Nanobody recognition of a Holliday junction resolvase

The target is a Holliday junction resolvase from Eubacteriales.

Target sequence: MSNKSNGTDFEKEFAQKLSDHGFWVHRMQDNQNGQPFDVIAARDGETLVFDCKDCRSGSFYLRRIEENQKNAMKLWMECGNSEGIFVVRFPDGEAFLMGISDLEEAWSNGIRHIDRGHAKYYGAPLGAWLERIEQL

Starting nanobody, numbered sequentially: QLQLVESGGGLVQPGGSLRLSCAASGFSILFHYIAWVRQPHGKGLEYIATIYSLLGKIYYSDSVKGRFTISRDNAKNTLYLQMNSLKPEDTAMYYCARLPGRRSLDISYKGQGTQVTVSS

This is the structural model for those sequences.
Amino acid sequence: MSNKSNGTDFEKEFAQKLSDHGFWVHRMQDNQNGQPFDVIAARDGETLVFDCKDCRSGSFYLRRIEENQKNAMKLWMECGNSEGIFVVRFPDGEAFLMGISDLEEAWSNGIRHIDRGHAKYYGAPLGAWLERIEQL
Amino acid sequence: QLQLVESGGGLVQPGGSLRLSCAASGFSILFHYIAWVRQPHGKGLEYIATIYSLLGKIYYSDSVKGRFTISRDNAKNTLYLQMNSLKPEDTAMYYCARLPGRRSLDISYKGQGTQVTVSS
């Protein structure tokens, strides 16, 4: 598989994992006017939205979250939905889930980029998260 | 259609214990921020504890930390608040609430409440 599609590959892998766990899953086509999420998934009357970040550098810079994405996520939550989740994969292949509110807390604490240690502190490992949703 | 129903309140002496329940219907408590909040008579709302089970997050206010514990029963879609070492200052109407975010007072859904009275 080509290295030029690494971010797309992670997104496909993540979507497949959700599908394997009984979610209806749709991967959003790339944004023309500020679509806020890469993956929408639904199960048992609940809808989840995810933005996938495949971080080859080992860091996810918070200022790369665009203002229109933040505004769209806020509106999504105001409509009664669960908060949007960032799925961040580090170079070793381990991924972590963090809600937009986790990233906002990190920013308020002076953090401008998320490394592996931050992701462990503020987020949840993907494997542990998958085990938790299997118990639903 | 969406409902939260609190129960388990009552009259208890100082130092005693109570267990409150929050039964949810129409949505899964595991996918949303759910908070216990309380309102002493004639006063504003106070956040007690917040849980976001999807990501494994639990927060307690300093006033109850170490005395109150959140737990849940996934099969019953029900949240519990175990209250130990109760004090007269814990007297309030207790509500279970679904929040749009971690610390929002913009409560999307709230039950009718259950009264807890701690007195000699």

All structures and effects on binding described here are computed judgments of a modelled interface, not measurements.

1. The replacement F31K, in the nanobody's first binding loop (CDR1), is predicted to diminish binding sharply relative to the starting design, which serves as the reference. Phe31 rests against the target's Glu46, Leu48 and Leu136, whereas the lysine variant cannot be placed reliably on the target. Although lysine could in principle pair with Glu46, its charged tip is probably a poor substitute for a ring beside the leucines. Phe31 stays.

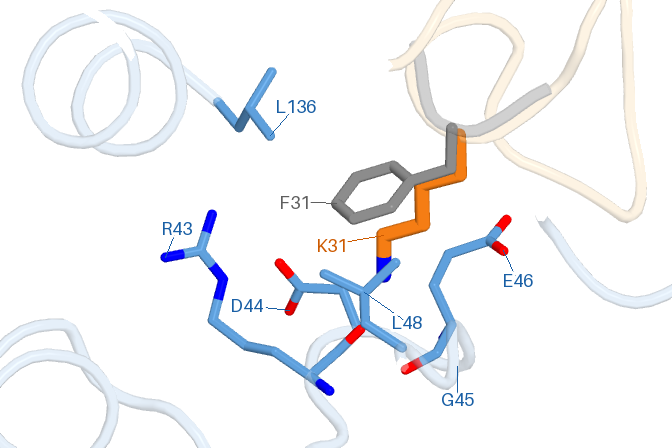
F31K is laid onto the earlier pose, with the old side chain gray, the new one orange and target residues, including Glu46, Leu48 and Leu136, blue. These views use one predicted model apiece and draw its polar contacts as dashes; the text counts only contacts that most of the models share.

2. Y52S, in CDR2, is computed to be unfavorable. Tyr52 only grazes the target's Glu83, and serine finds no lasting partner. Contacts appear elsewhere, including a hydrogen bond from the binder's Tyr33 to the target's Asp102, so the contacts do not explain the decline. The tyrosine, which may help shape its loop, is retained.

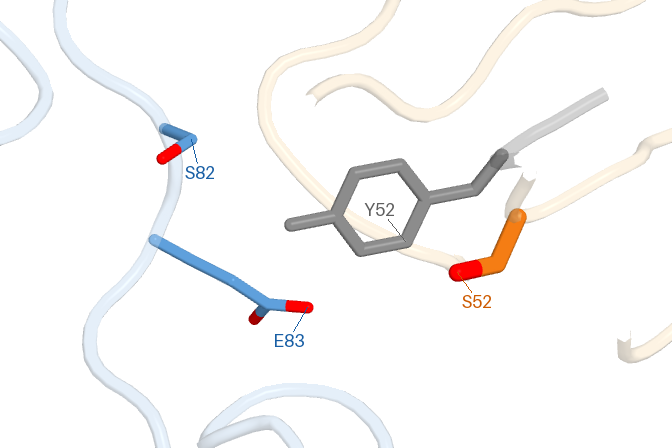
Y52S is shown with target residues Ser82 and Glu83.

3. With H32Y in CDR1 and S53Q in CDR2, predicted binding is essentially unchanged. Tyr32 preserves the histidine's hydrogen bond to the target's Glu46 and lies against Glu46 and Ser82. Gln53, like the serine, merely brushes the target's Arg132. The added packing brings the pair no net advantage, and neither replacement is kept.

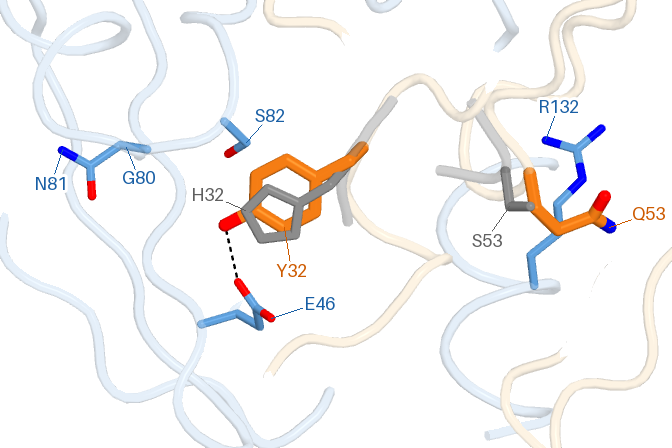
H32Y and S53Q appear with target residues including Glu46, Ser82 and Arg132.

4. S28W, in CDR1, is predicted to boost binding. Ser28 lies against the target's Glu46 and shares a backbone hydrogen bond with it. Tryptophan preserves that bond, adds one to the target's Asp44, and packs against Asp44 and Leu136. The indole plausibly suits this mixed patch because it combines a broad nonpolar face with a hydrogen bond donor. Nearby, the binder's Leu30 gains contact with the target's Arg132 and Ile133, although its Arg98 loses a hydrogen bond to the target's Gly80 backbone. This variant becomes the reference.

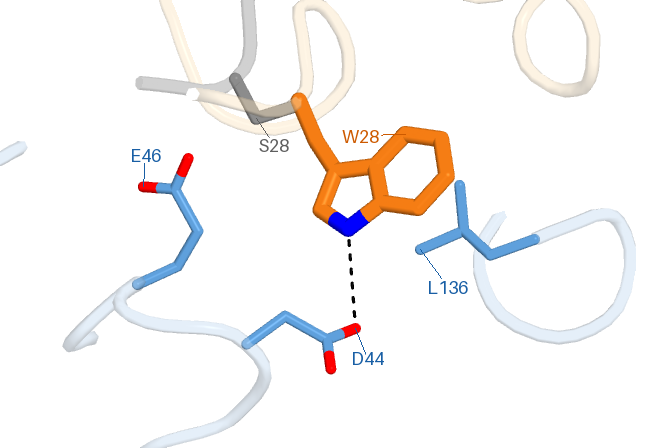
S28W is shown beside target residues Asp44, Glu46 and Leu136.

5. On introducing H32K, the modelled interface deteriorates greatly. His32 both packs against and hydrogen bonds to the target's Glu46, while lysine forms a salt bridge with it and a hydrogen bond to the target's Ser82. Meanwhile, the backbone hydrogen bond between the binder's Leu54 and the target's Trp129 disappears. Since tyrosine is tolerated in step 3, a flat ring may matter more here than complementary charge. His32 remains.

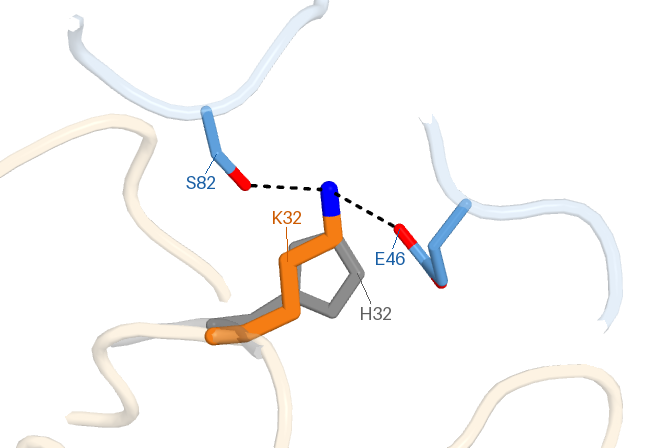
H32K is drawn with target residues Glu46 and Ser82.

6. R102L, in CDR3, is computed to be neutral. Arg102 forms salt bridges with Asp102 and Glu105 on a target helix, and leucine makes no persistent contact. The ion pairs apparently contribute little, perhaps because water competes well for these charges. The reference is unchanged.

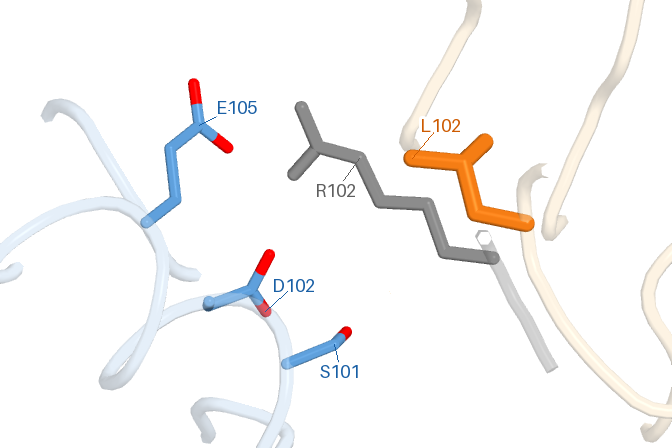
R102L appears with target residues Ser101, Asp102 and Glu105.

7. Together, W28K and S53V are predicted to diminish binding. Lys28 keeps the backbone hydrogen bond to the target's Glu46 and lies against Asp44 and Glu46, but lacks tryptophan's hydrogen bond to Asp44 and its reach to Leu136. Val53 remains at the fringe of the target's Arg132, and the binder's Lys57 loses its salt bridge to the target's Asp102. Removal of the indole is the likelier cause, though this step does not isolate it. Both replacements are dropped.

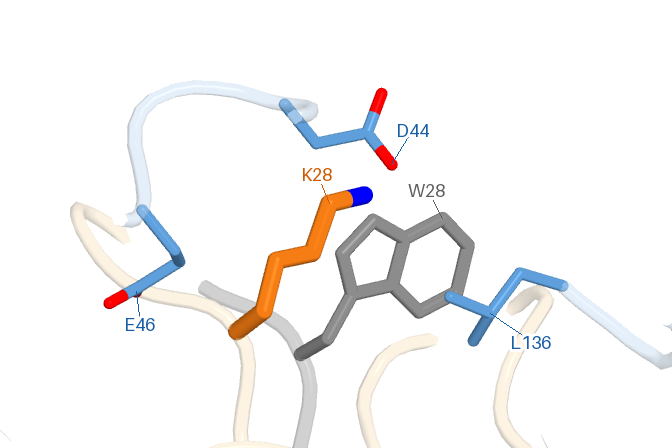
W28K is shown with target residues Asp44, Glu46 and Leu136.

8. F27Y, in CDR1, is computed to be strongly unfavorable. Phe27 has only glancing contact with the target's Glu46, yet adding a hydroxyl leaves the nanobody without a dependable placement. So little contact cannot account for the effect. Phenylalanine here often tucks into the nanobody itself to support CDR1, where a polar group might fit poorly. Phe27 is kept.

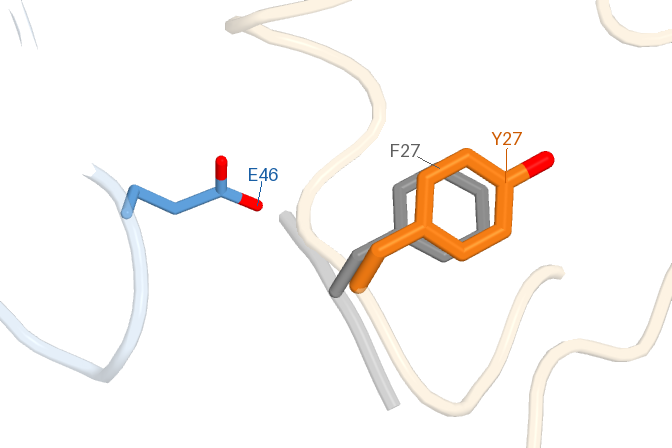
F27Y is drawn beside target residue Glu46.

9. With F27K at the same position, the modelled interface deteriorates severely. The marginal contact of Phe27 with the target's Glu46 again gives way to an uncertain binding arrangement. That both a hydroxyl and a charge are so costly supports the idea of a nonpolar, structural role. The reference stands.

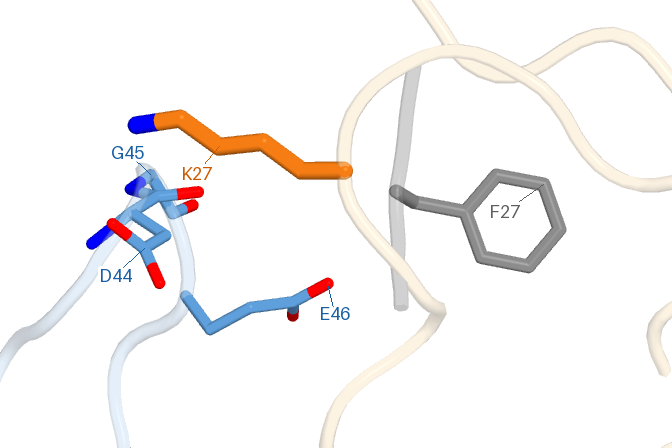
F27K is laid onto the earlier pose near target residues Asp44, Gly45 and Glu46.

10. S53G leaves predicted binding about where it was. Serine and glycine alike scarcely reach the target's Arg132. The binder's Lys57 exchanges its salt bridge to the target's Asp102 for a hydrogen bond to the Tyr121 backbone and packing against Tyr122. The side chain at position 53 appears dispensable, but removing it brings no gain, and serine stays.

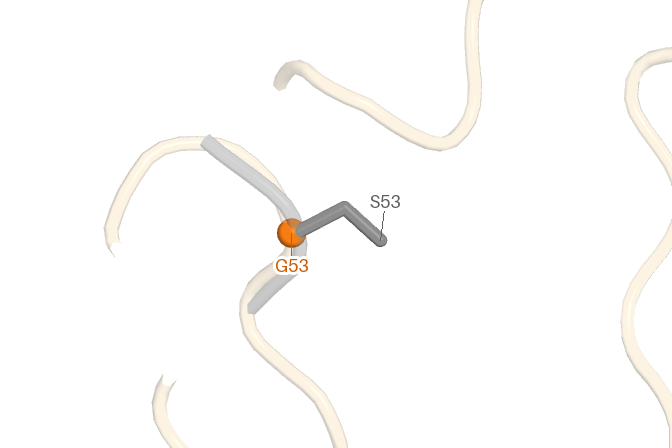
S53G is shown with no target residue close enough to be drawn.

11. The CDR3 pair P100R and G101R is computed to be favorable. Pro100 and Gly101 skim the target's Met77; afterward Arg100 does the same, and Arg101 just reaches the target's Glu78. The binder's Tyr33 also loses a hydrogen bond to the target's Ser101, so direct contacts offer no explanation. Longer-range attraction to this acidic surface or a change in loop shape could be responsible, and neither arginine can be credited alone. Both enter the reference alongside Trp28.

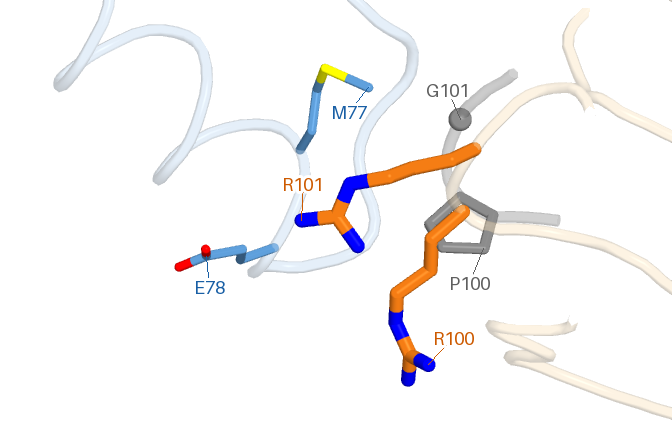
P100R and G101R appear with target residues Met77 and Glu78.

12. Combining W28N with Y52R is predicted to diminish binding greatly. Asn28 retains the backbone hydrogen bond to the target's Glu46 but gives up tryptophan's contacts with Asp44 and Leu136, and the binder's Phe31 also parts from Leu136. Where Tyr52 hardly meets the target, Arg52 forms a salt bridge to its Asp102 and a hydrogen bond to its Tyr122 backbone. These polar gains may fail to offset the looser CDR1 packing, although either replacement could be at fault. Neither is kept.

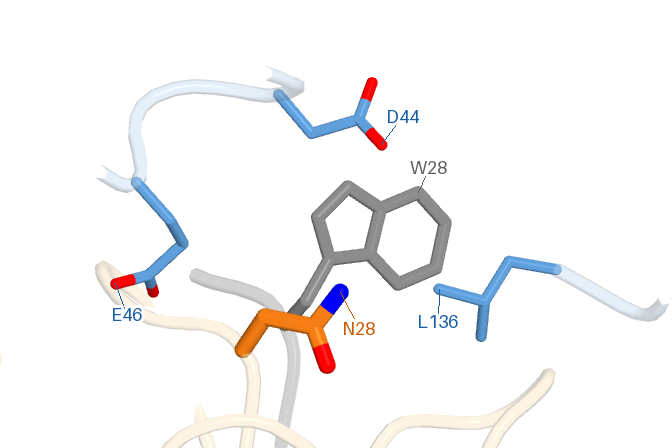
W28N is shown with target residues Asp44, Glu46 and Leu136.

13. With L55T, in CDR2, the modelled interface improves. Leu55 rests on Leu97 in a target strand, whereas threonine sits against Gly123 in a target loop. The binder's His32, Tyr33 and Leu54 gain packing against the target's Ser82, Glu83 and Ile85, respectively. The smaller side chain may let these residues settle closer. This seems to outweigh the binder's losses, as Phe31 parts from the target's Phe23 and Ser82, and Lys57 gives up its salt bridge to the target's Asp102. Thr55 joins the reference.

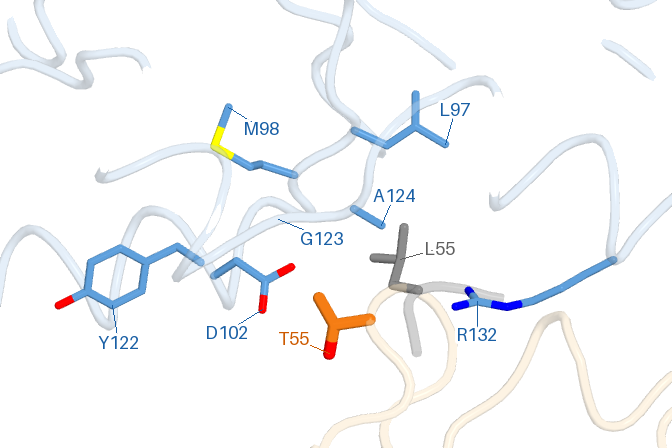
L55T is drawn among target residues including Leu97, Tyr122, Gly123 and Ala124.

14. W28N on its own is computed to be highly unfavorable. Trp28 spans the target's Asp44, Glu46 and Leu136, and with asparagine no trustworthy pose emerges. An amide can donate a hydrogen bond but lacks the indole's reach and nonpolar area, which suggests that this replacement could also account for much of the decline in step 12. Trp28 remains.

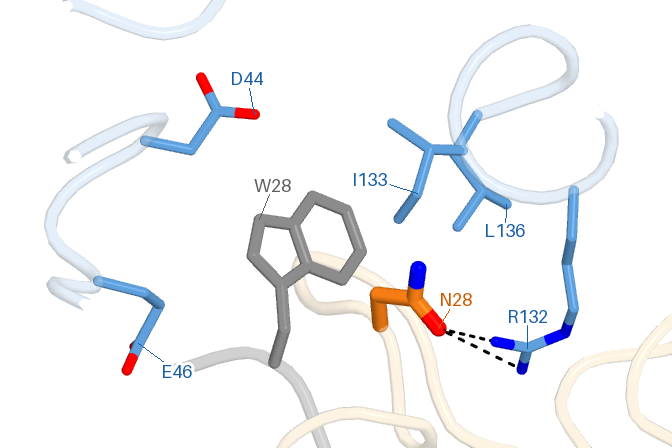
W28N appears with target residues including Asp44, Glu46, Ile133 and Leu136.

15. Under R102P, the modelled interface holds steady. Proline keeps arginine's contact with the target's Ser101 but forfeits the salt bridges to Asp102 and Glu105, while the binder's Tyr52 picks up a hydrogen bond to Glu105. As in step 6, these ion pairs seem expendable. The reference keeps Arg102.

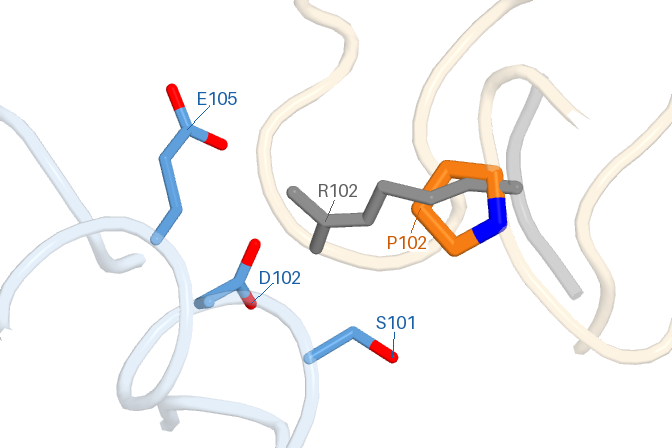
R102P is shown with target residues Ser101, Asp102 and Glu105.

16. F27K, now made in the current reference, is predicted to diminish binding severely. Unlike the peripheral Phe27, lysine lies against the target's Asp44 and Leu136, close to the like charge of its Arg43. The binder's Trp28 loses its hydrogen bonds to the target's Asp44 and Glu46 and its packing against Leu136. CDR1 apparently rearranges so that lysine displaces the tryptophan, and a new salt bridge from the binder's Arg98 to Glu46 does not compensate. The replacement is dropped.

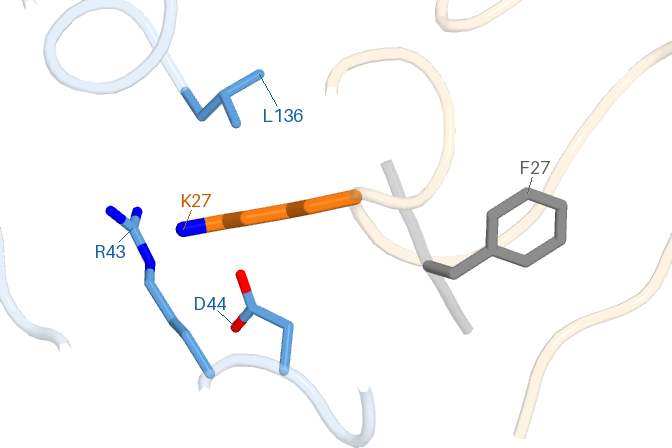
F27K is shown with the old binder laid onto the new pose, near target residues Arg43, Asp44 and Leu136.

The best design is the reference from step 13, carrying S28W, L55T, P100R and G101R. Its interface is modelled with confidence and is computed to be far more favorable than that of the starting nanobody.

Final sequence: QLQLVESGGGLVQPGGSLRLSCAASGFWILFHYIAWVRQPHGKGLEYIATIYSLTGKIYYSDSVKGRFTISRDNAKNTLYLQMNSLKPEDTAMYYCARLRRRRSLDISYKGQGTQVTVSS

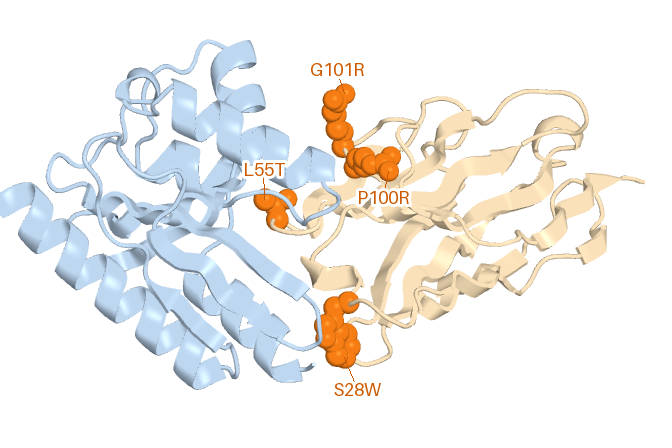
The final complex is shown with the target pale blue, the binder pale orange and the side chains that differ from the start as orange spheres.

The predictions favor a binder whose CDR1 brings large aromatic and nonpolar side chains to the target's Leu48, Trp129, Ile133 and Leu136, with hydrogen bonds to the acidic residues alongside. The binder's Trp28 links the target's Asp44 and Leu136, its Leu30 and Phe31 cover the nonpolar patch, and its His32 and Tyr33 offer hydrogen-bonding rings to the target's Glu46 and Glu83. In CDR2, Leu54 packs among the target's Ile85, Leu97, Met98 and Trp129, and threonine is preferred to leucine at binder position 55. The binder's Phe27 and Tyr52 are best retained despite their scant contact with the target.

In CDR3, arginines at 100 and 101 are favored as a pair, while binder positions 53 and 102 tolerate varied side chains. The predictions disfavor lysine at binder positions 27, 31 and 32, tyrosine at 27, and smaller polar substitutes for Trp28. Although the site is acidic, trading a well-fitted CDR1 ring for a positive charge is expected to weaken binding, even when a salt bridge forms.